# An antibody against a restriction-modification specificity domain

The surface this antibody covers combines an aromatic patch on a helix, nearby charged side chains, and polar loops. It belongs to a Type I restriction modification DNA specificity domain-containing protein from Bacteroidota.

Target sequence: MKIKTHQINKEYTGEYFFILSKGNNAGKPLAQPCANCFVLLADDARQKEDLFWLCFGLWQGGFFLPFLCGSVIPFIHLGDLRKIISQAGEKVAQKPEPFAQAVQLLNRLSAHQENIKAQLKLIQEAKRALMHKLLK

Starting antibody Fv: VH: EVQLVESGGGLVQPGGSLRLSCAASGFSFFMYDMNWVRQAPGKGLEWVGQIESIMDSYTTHYAESVKGRFTISRDDSKNSLYLQMNSLKTEDTAVYYCARLETIGSPSDYWGQGTTVTVSS VL: DIVMTQTPLSLSVTPGQPASISCKSSQSLVNDDGINLLNWVLQKPGQSPQRLIYEASKRDSGVPDRFSGSGSGTDFTLKISRVEAEDVGVYYCMQSLNLYTFGQGTKLEIK

Predicted structure:
């Protein structure tokens, strides 16, 4: 695999995805490019899927946060990103079955998180409706 | 080869319900936002709704004409996209396409062959 | 909501002649990165839609170079330098800045 800085309008062939380079969400994997992203070039579709899930897990787990630089707009250096992903990739390659189970759990936890967000929104709407009715 | 195959279309009465499925293959389905687009007989294309990937917490969006009646869902473990249609109206009669429609840095789109929904008494 | 307006709605062209389709949006289609999120989609008779142009001027893979897109902001044009029989169908502009909205379509016929 290769990770490079993406430049606007650059096009790629084969298997790839993008990684956000700036903001509090630096390290977030992306399906589409933006001005502030890296590109990850995978060797094949299987590696792309595995590395996408690995990057998603690292981002959700806060593994990029200690490496964010800058005082106004956070960013991550390409070299640090490469090391984090490479080192994590070596560890999960030694544990293919536990990694596959972790990917399934991440999927389920993300779906559950969405359900909780929907419930929170409904509660907030109910509180608002109650006070609007009372003060009507 | 990327393939999207819709199914579940048919004849249904007004007020009825129908569930469409879209089976995806040939790409990493879980990474991509997925869309439903419909086309009434002899009419133009109309976007119906979108479900975002896991990266954006599966957030859904709907055209105003279907909001509250249609629900989009996905199952990434089955590479499948769904459209639950409730309280169907004759205006919902159309061919329904599932589609992968990334338009930034993406030199291809992908559409299924469509499935026909007919809402009539 | 973003409204997309196409002109003309119908176009009859002699083979080998150029064709031009206009699309206007009710608001600018430029995103924060300076990209014009205007697309052109062709639906040939009896077929599913297929995109021709993305980012206002970039051709999708496999699209012949006789198709070109131009414009920015709110005004966009699709040009076919030499219309061929296989180009028959309905052409839609589609904004992708805020979800998706299609124009009414332009039916292209061979005279």
């Amino acid at each position: 695999m290769k990770i490079k800085t993406h430049q606007i309008n650059k096009e790629y062939t084969g298997e790839y995805f993008f990684i956000l380079s700036k903001g509090n969400n630096a390290g977030k994997p992306l399906a589409q490019p933006c001005a502030n992203c890296f590109v990850l070039l995978a060797d094949d579709a299987r590696q792309k899927e595995d590395l996408f899930w690995l990057c998603f897990g690292l981002w959700q787990g806060g593994f990029f946060l200690p490496f964010l630089c800058g005082s106004v707009i956070p960013f991550i250096h390409l070299g640090d990103l490469r090391k984090i992903i490479s080192q994590a990739g070596e560890k999960v390659a030694q544990k293919p079955e536990p990694f596959a189970q972790a990917v399934q759990l991440l999927n389920r936890l993300s779906a559950h998180q969405e359900n909780i967000k929907a419930q929170l929104k409904l509660i907030q709407e109910a509180k608002r409706a109650l006070m609007h009715k009372l003060l009507k | 080869e990327v393939q999207l195959v819709e199914s579940g279309g048919g004849l249904v009465q007004p007020g009825g319900s129908l569930r469409l499925s879209c089976a995806a293959s040939g790409f990493s389905f879980f990474m991509y936002d997925m869309n439903w687009v419909r086309q009434a007989p002899g009419k133009g294309l109309e976007w119906v709704g979108q479900i975002e990937s896991i990266m954006d917490s599966y957030t859904t969006h709907y055209a105003e004409s279907v909001k509250g009646r249609f629900t989009i869902s996905r199952d990434d473990s089955k590479n499948s996209l769904y459209l639950q249609m409730n309280s169907l109206k004759t205006e919902d009669t159309a061919v329904y396409y599932c589609a992968r429609l990334e338009t930034i840095g993406s030199p291809s789109d992908y559409w299924g062959q469509g499935t026909t929904v007919t809402v009539s008494s | 909501d973003i409204v997309m307006t196409q002109t003309p709605l119908s176009l009859s062209v002699t083979p080998g002649q150029p064709a031009s389709i206009s699309c206007k949006s009710s608001q600018s289609l430029v995103n924060d990165d300076g990209i014009n999120l205007l697309n052109w989609v062709l639906q040939k008779p009896g077929q599913s839609p297929q995109r021709l142009i993305y980012e206002a001027s970039k051709r999708d893979s496999g699209v012949p170079d006789r198709f070109s897109g131009s414009g920015s902001g709110t005004d966009f044009t699709l040009k076919i330098s030499r219309v061929e029989a296989e180009d028959v169908g309905v052409y839609y502009c589609m904004q992708s800045l805020n979800l998706y909205t299609f124009g009414q379509g332009t039916k292209l016929e061979i005279k």

Every structure here, and every gain or loss in binding, is a computational estimate rather than a measurement. Residues are numbered sequentially along each chain, not by an antibody scheme. Each design is made from and compared with the reference, the best variant so far.

## The heavy-chain loops around target Phe52 and Gln32

Q: Heavy-chain Met55 lies against target Lys28, Pro29 and Phe52, and heavy-chain Glu102 against target Gln32. What does Met55Pro + Glu102Ile do?

A: Predicted binding is improved, and this design becomes the reference. Pro55 still touches target Lys28 and Phe52, and Ile102 meets target Gln32. Light-chain Lys58 gains a salt bridge to target Glu11, while heavy-chain Ile104 loses its packing against Gln32. Proline may stiffen the loop and isoleucine may avoid burying a charge, but their contributions cannot be separated.

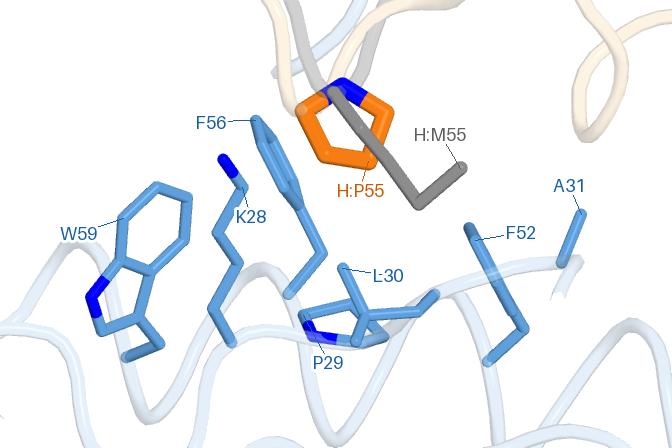
Heavy-chain Met55Pro, with the old side chain gray, the new one orange, and target residues including Lys28, Pro29 and Phe52 blue. Dashes in these pictures mark polar contacts in a single prediction; the text goes by what most predictions agree on, which may be fewer bonds.

Q: Heavy-chain Phe30 rests on target Glu49, Phe52 and Trp53. Heavy-chain Tyr58 hydrogen-bonds to target Asn107 and touches Ser110 and Glu114. How does Phe30Val + Tyr58His fare?

A: Predicted binding is much weaker. The antibody cannot be placed reliably, so its new contacts are unknown. Shrinking both aromatic side chains plausibly removes too much packing.

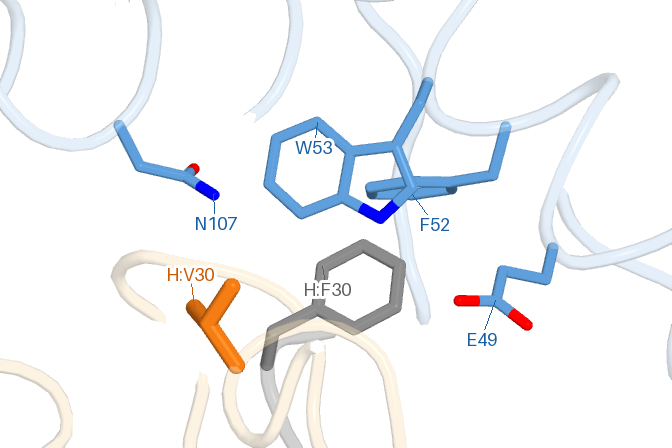
Heavy-chain Phe30Val beside target Glu49, Phe52 and Trp53.

Q: Heavy-chain Thr103 hydrogen-bonds to target Gln32 through both backbone and side chain. What follows from Thr103Ile?

A: The mutation is computed to be unfavorable. Isoleucine keeps the backbone bond and leans on Gln32, but lacks a hydroxyl. Nonpolar contact seems a poor substitute for a hydrogen bond here.

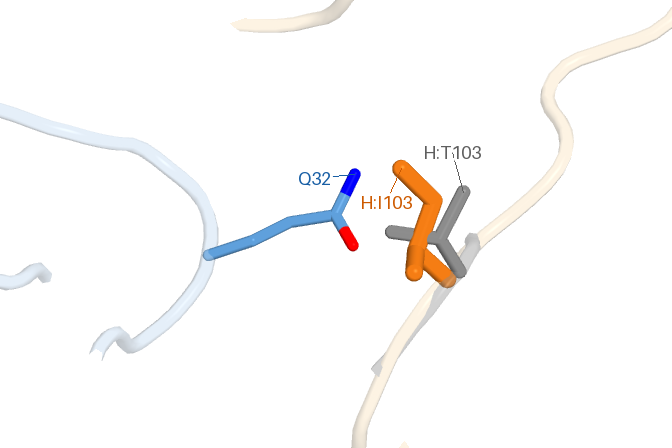
Heavy-chain Thr103Ile beside target Gln32.

Q: Heavy-chain Asp56 forms a salt bridge with target Lys28. What is the effect of Asp56Glu?

A: Predicted binding is greatly reduced, and no dependable pose emerges. Since the charge is preserved, the likely cause is glutamate's extra length, or the loss of a loop shape that aspartate supports.

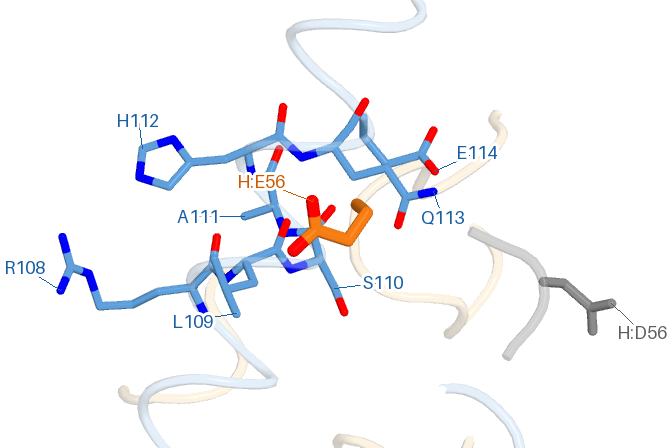
Heavy-chain Asp56Glu overlaid on the reference pose, with target residues Arg108 through Glu114.

Q: Heavy-chain Ser57 hydrogen-bonds to target Glu114, and its neighbor Tyr58 to target Asn107. What happens with Ser57Arg + Tyr58Val?

A: The pair is computed to be strongly unfavorable, and the binding geometry is uncertain. Arginine could in principle pair with the glutamate, but its bulk, the missing aromatic ring, or both may outweigh that.

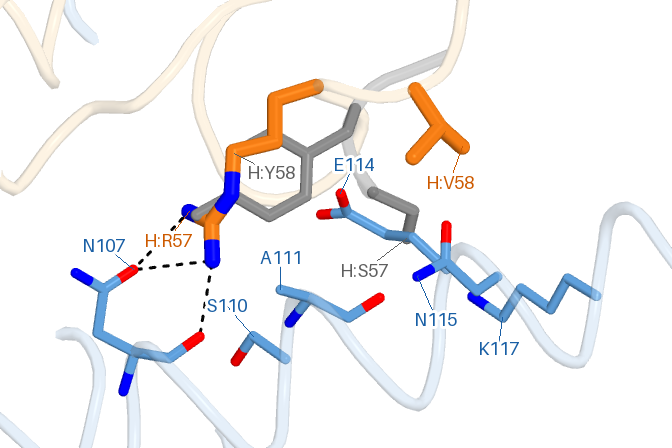
Heavy-chain Ser57Arg + Tyr58Val near target Asn107, Ser110, Glu114 and Lys117.

Q: Heavy-chain Ser28 hydrogen-bonds to target Lys48 and Glu49, while heavy-chain Ser57 engages target Glu114. How does Ser28Phe + Ser57Asp compare?

A: Predicted binding is far weaker, with no trustworthy model of the complex. Phenylalanine cannot make serine's side-chain hydrogen bonds, and aspartate would put a negative charge beside Glu114. Either could be responsible.

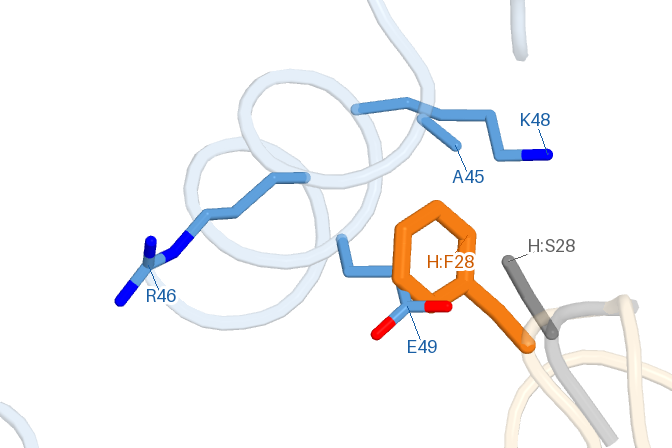
Heavy-chain Ser28Phe overlaid on the reference pose, near target Lys48 and Glu49.

Q: Heavy-chain Pro55 touches target Lys28 and Phe52. Heavy-chain Ile104 sits on target Pro33 and makes a backbone hydrogen bond to Gln32. What does Pro55Met + Ile104Thr do?

A: It reduces predicted binding. Met55 contacts target Pro29, Leu30 and Phe52, while Thr104 keeps Pro33 but loses the backbone bond. Heavy-chain Met31 also leaves target Lys48. Both mutated loops may be seated less well, though neither mutation is tested alone.

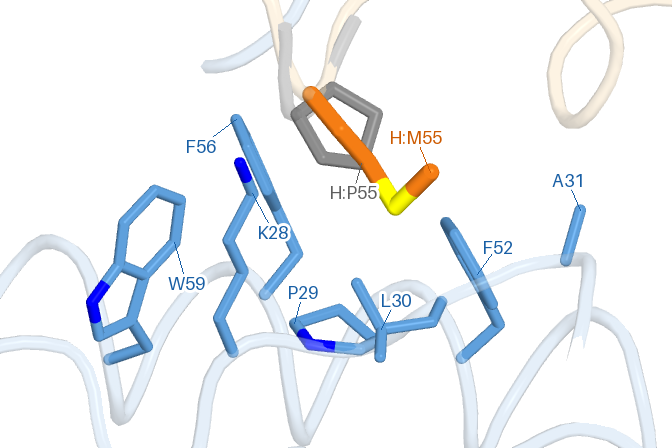
Heavy-chain Pro55Met among target Lys28, Pro29, Leu30 and Phe52.

Q: Heavy-chain Tyr32 lies against target Ala31. What comes of Tyr32Phe?

A: Predicted binding is sharply reduced, and the pose becomes unreliable. Only a hydroxyl is removed, so the Ala31 contact does not explain the loss. Tyr32 does hydrogen-bond to target Lys48 in the starting design, which hints at a polar role.

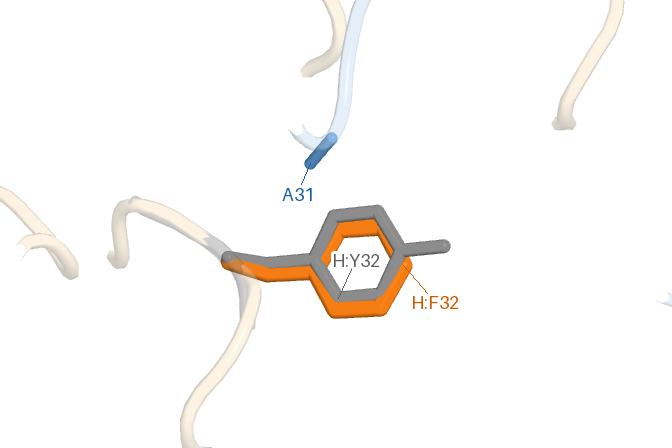
Heavy-chain Tyr32Phe overlaid on the reference pose, beside target Ala31.

Q: Heavy-chain Phe30 covers target Glu49, Phe52 and Trp53, and heavy-chain Ser57 bonds to target Glu114. What about Phe30Glu + Ser57Glu?

A: This design is computed to be highly unfavorable and yields no clear placement. Each new carboxylate would face a target glutamate, so repulsion probably adds to the loss of aromatic packing.

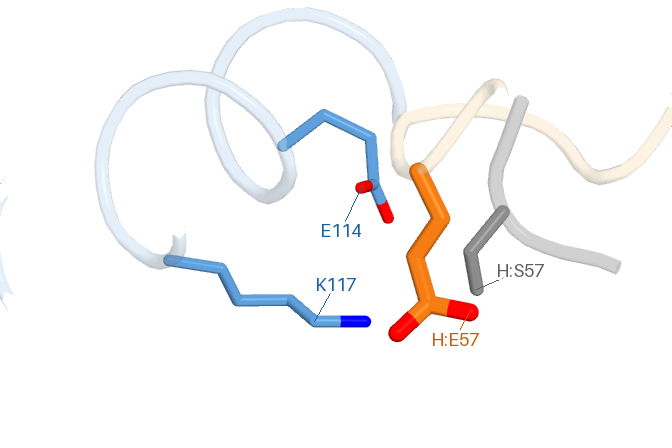
Heavy-chain Ser57Glu overlaid on the reference pose, near target Glu114 and Lys117.

Q: Heavy-chain Tyr58 spans target Asn107, Ser110 and Glu114, and heavy-chain Ile102 touches target Gln32. How does Tyr58Asn + Ile102Phe fare?

A: Predicted binding is much weaker, and the contacts cannot be assigned with confidence. Asparagine may be too small to cover the helix, or phenylalanine too bulky beside Gln32.

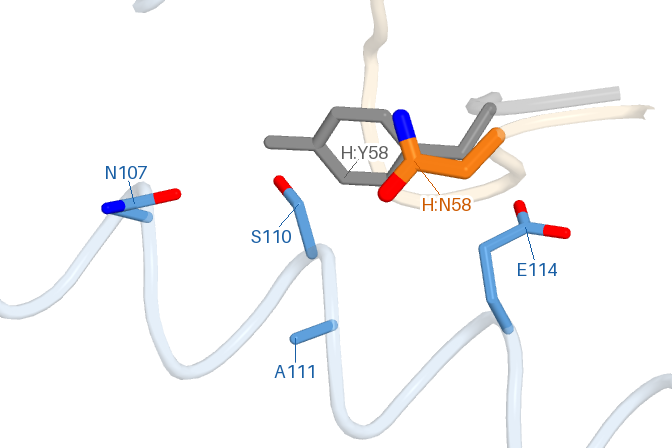
Heavy-chain Tyr58Asn overlaid on the reference pose, with target Asn107, Ser110, Ala111 and Glu114.

## In and around the heavy-chain contact surface

Q: Heavy-chain Glu52, in CDR-H2, makes no consistent contact with the target. What does Glu52Gln do?

A: Predicted binding is stronger, and Gln52 joins Pro55 and Ile102 in the reference. Glutamine has no lasting target partner either, so contacts do not explain the gain. Removing a charge may help the loop's conformation or its longer-range electrostatics.

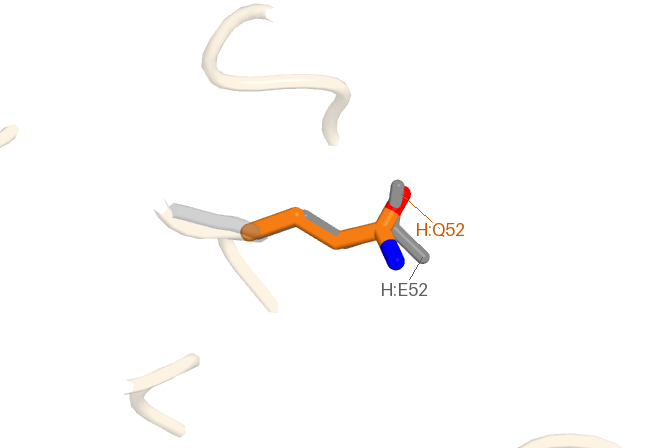
Heavy-chain Glu52Gln, with no target residue near enough to be drawn.

Q: Heavy-chain Tyr32 meets target Ala31, and heavy-chain Ile54 nestles against target Trp53, Phe56 and Ser110. What follows from Tyr32Leu + Ile54Val?

A: Predicted binding is greatly reduced. Leu32 only grazes Ala31, and Val54 keeps the aromatic contacts but loses Ser110. Heavy-chain Met31 picks up target Phe17, while heavy-chain Ser28 loses its bond to target Lys48. The smaller side chains probably fill the interface less well.

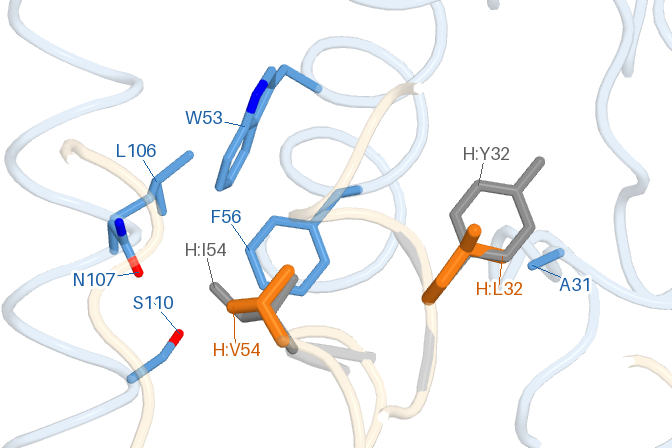
Heavy-chain Tyr32Leu + Ile54Val with target Ala31, Trp53, Phe56 and Ser110.

Q: Heavy-chain Tyr32 still rests on target Ala31 in the reference. What is the effect of Tyr32Asn?

A: It is computed to be strongly unfavorable. Asn32 has no stable target contact, although heavy-chain Ile54 and Tyr58 now reach target Asn107 and Ala111, respectively. Taken with the phenylalanine and leucine variants, this suggests that the position needs both ring and hydroxyl.

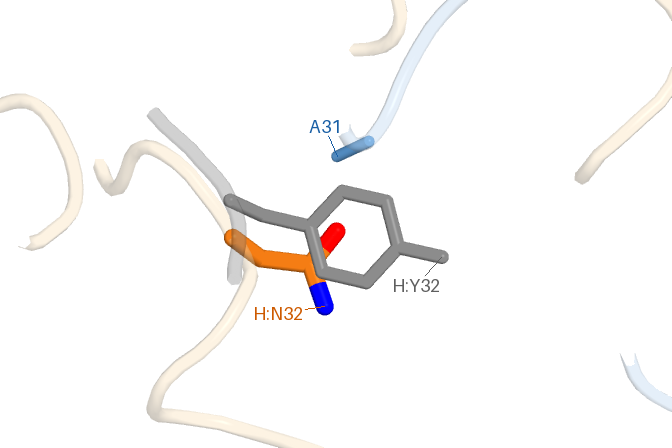
Heavy-chain Tyr32Asn beside target Ala31.

## The target helices and the light-chain edge

Q: Heavy-chain Ser57 hydrogen-bonds to target Glu114, and heavy-chain Ile102 leans on target Gln32. What happens with Ser57Asp + Ile102Val?

A: Predicted binding is far weaker. The antibody shifts, neither new residue holds a target contact, and heavy-chain Ser28 loses its bond to target Lys48. Repulsion from Glu114 would fit the other acidic replacements of Ser57, though each comes with a second mutation.

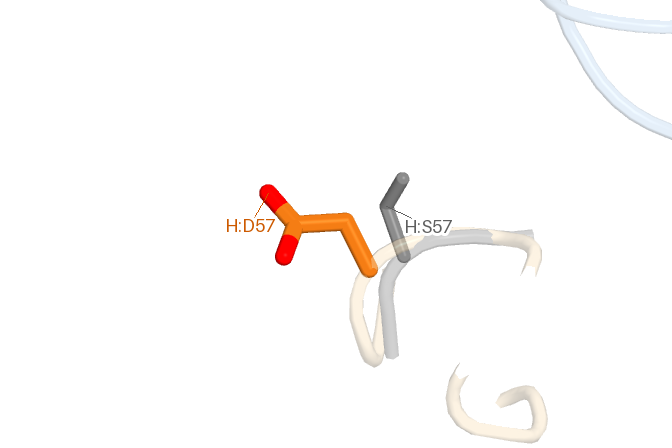
Heavy-chain Ser57Asp, with the reference antibody overlaid on the new pose and no target residue near enough to be drawn.

Q: Heavy-chain Phe30 lies over target Glu49, Phe52 and Trp53. How does Phe30Val fare alone?

A: Predicted binding is reduced. Valine touches the same residues, and heavy-chain Met31 gains target Phe17. However, heavy-chain Ser28 and Ser57 lose their bonds to target Lys48 and Glu114, and heavy-chain Ile102 leaves target Gln32. The larger ring may set the seating of the whole interface.

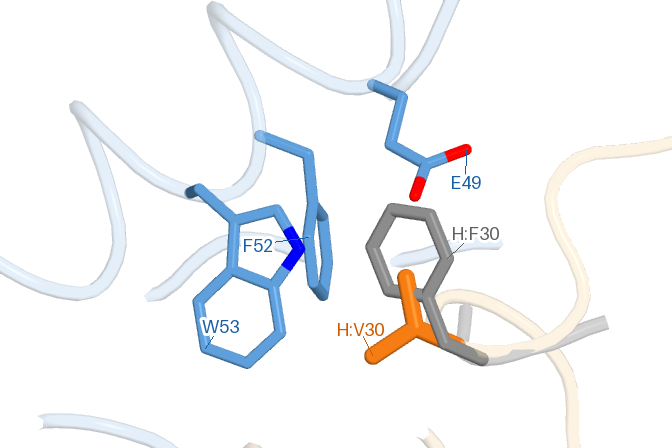
Heavy-chain Phe30Val against target Glu49, Phe52 and Trp53.

Q: Heavy-chain Tyr58 hydrogen-bonds to target Asn107, and light-chain Ile35 brushes target Ile8. What does heavy-chain Tyr58Trp + light-chain Ile35Pro do?

A: The pair is computed to be favorable and is carried forward. Trp58 gives up the hydrogen bond and lies on target Ser110 and Ala111. Pro35 just reaches target Asn9, and light-chain Asp33 loses its bond to the backbone of target Ala35. A broad indole may suit the small helix residues, but the proline could also contribute.

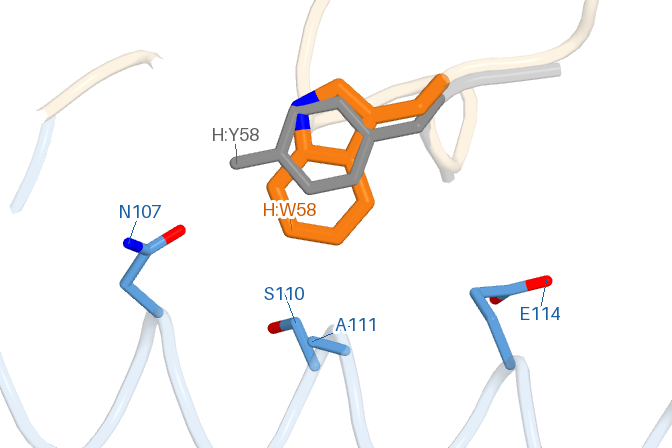
Heavy-chain Tyr58Trp with target Asn107, Ser110, Ala111 and Glu114.

## The whole interface

The best design carries heavy-chain Glu52Gln + Met55Pro + Tyr58Trp + Glu102Ile and light-chain Ile35Pro. Its predicted binding is much stronger than the starting design's, and its interface is modelled with confidence.

Final sequence: VH: EVQLVESGGGLVQPGGSLRLSCAASGFSFFMYDMNWVRQAPGKGLEWVGQIQSIPDSWTTHYAESVKGRFTISRDDSKNSLYLQMNSLKTEDTAVYYCARLITIGSPSDYWGQGTTVTVSS VL: DIVMTQTPLSLSVTPGQPASISCKSSQSLVNDDGPNLLNWVLQKPGQSPQRLIYEASKRDSGVPDRFSGSGSGTDFTLKISRVEAEDVGVYYCMQSLNLYTFGQGTKLEIK

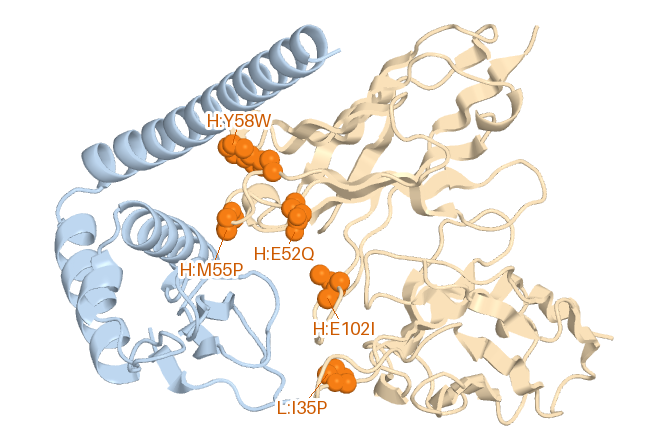
The final complex, with the target pale blue, the antibody pale orange, and side chains that differ from the start as orange spheres.

The predictions favor hydrophobic cover for the target's Phe52, Trp53 and Phe56, supplied by heavy-chain Phe30, Met31, Ile54 and Pro55. On the heavy chain they also favor tyrosine at 32, neutral glutamine at 52 and, on the evidence of paired mutations, a large aromatic at 58 and isoleucine at 102 and 104.

Around this core, they favor short polar side chains: heavy-chain Ser28 for target Lys48 and Glu49, heavy-chain Asp56 for target Lys28, heavy-chain Ser57 for target Glu114, and heavy-chain Thr103 for target Gln32. Light-chain Tyr54 and Lys58 hold target Glu11 at the edge. The predictions argue against shrinking the aromatics, placing acids opposite target glutamates, and assuming that conservative swaps such as heavy-chain Asp56Glu or Tyr32Phe are harmless.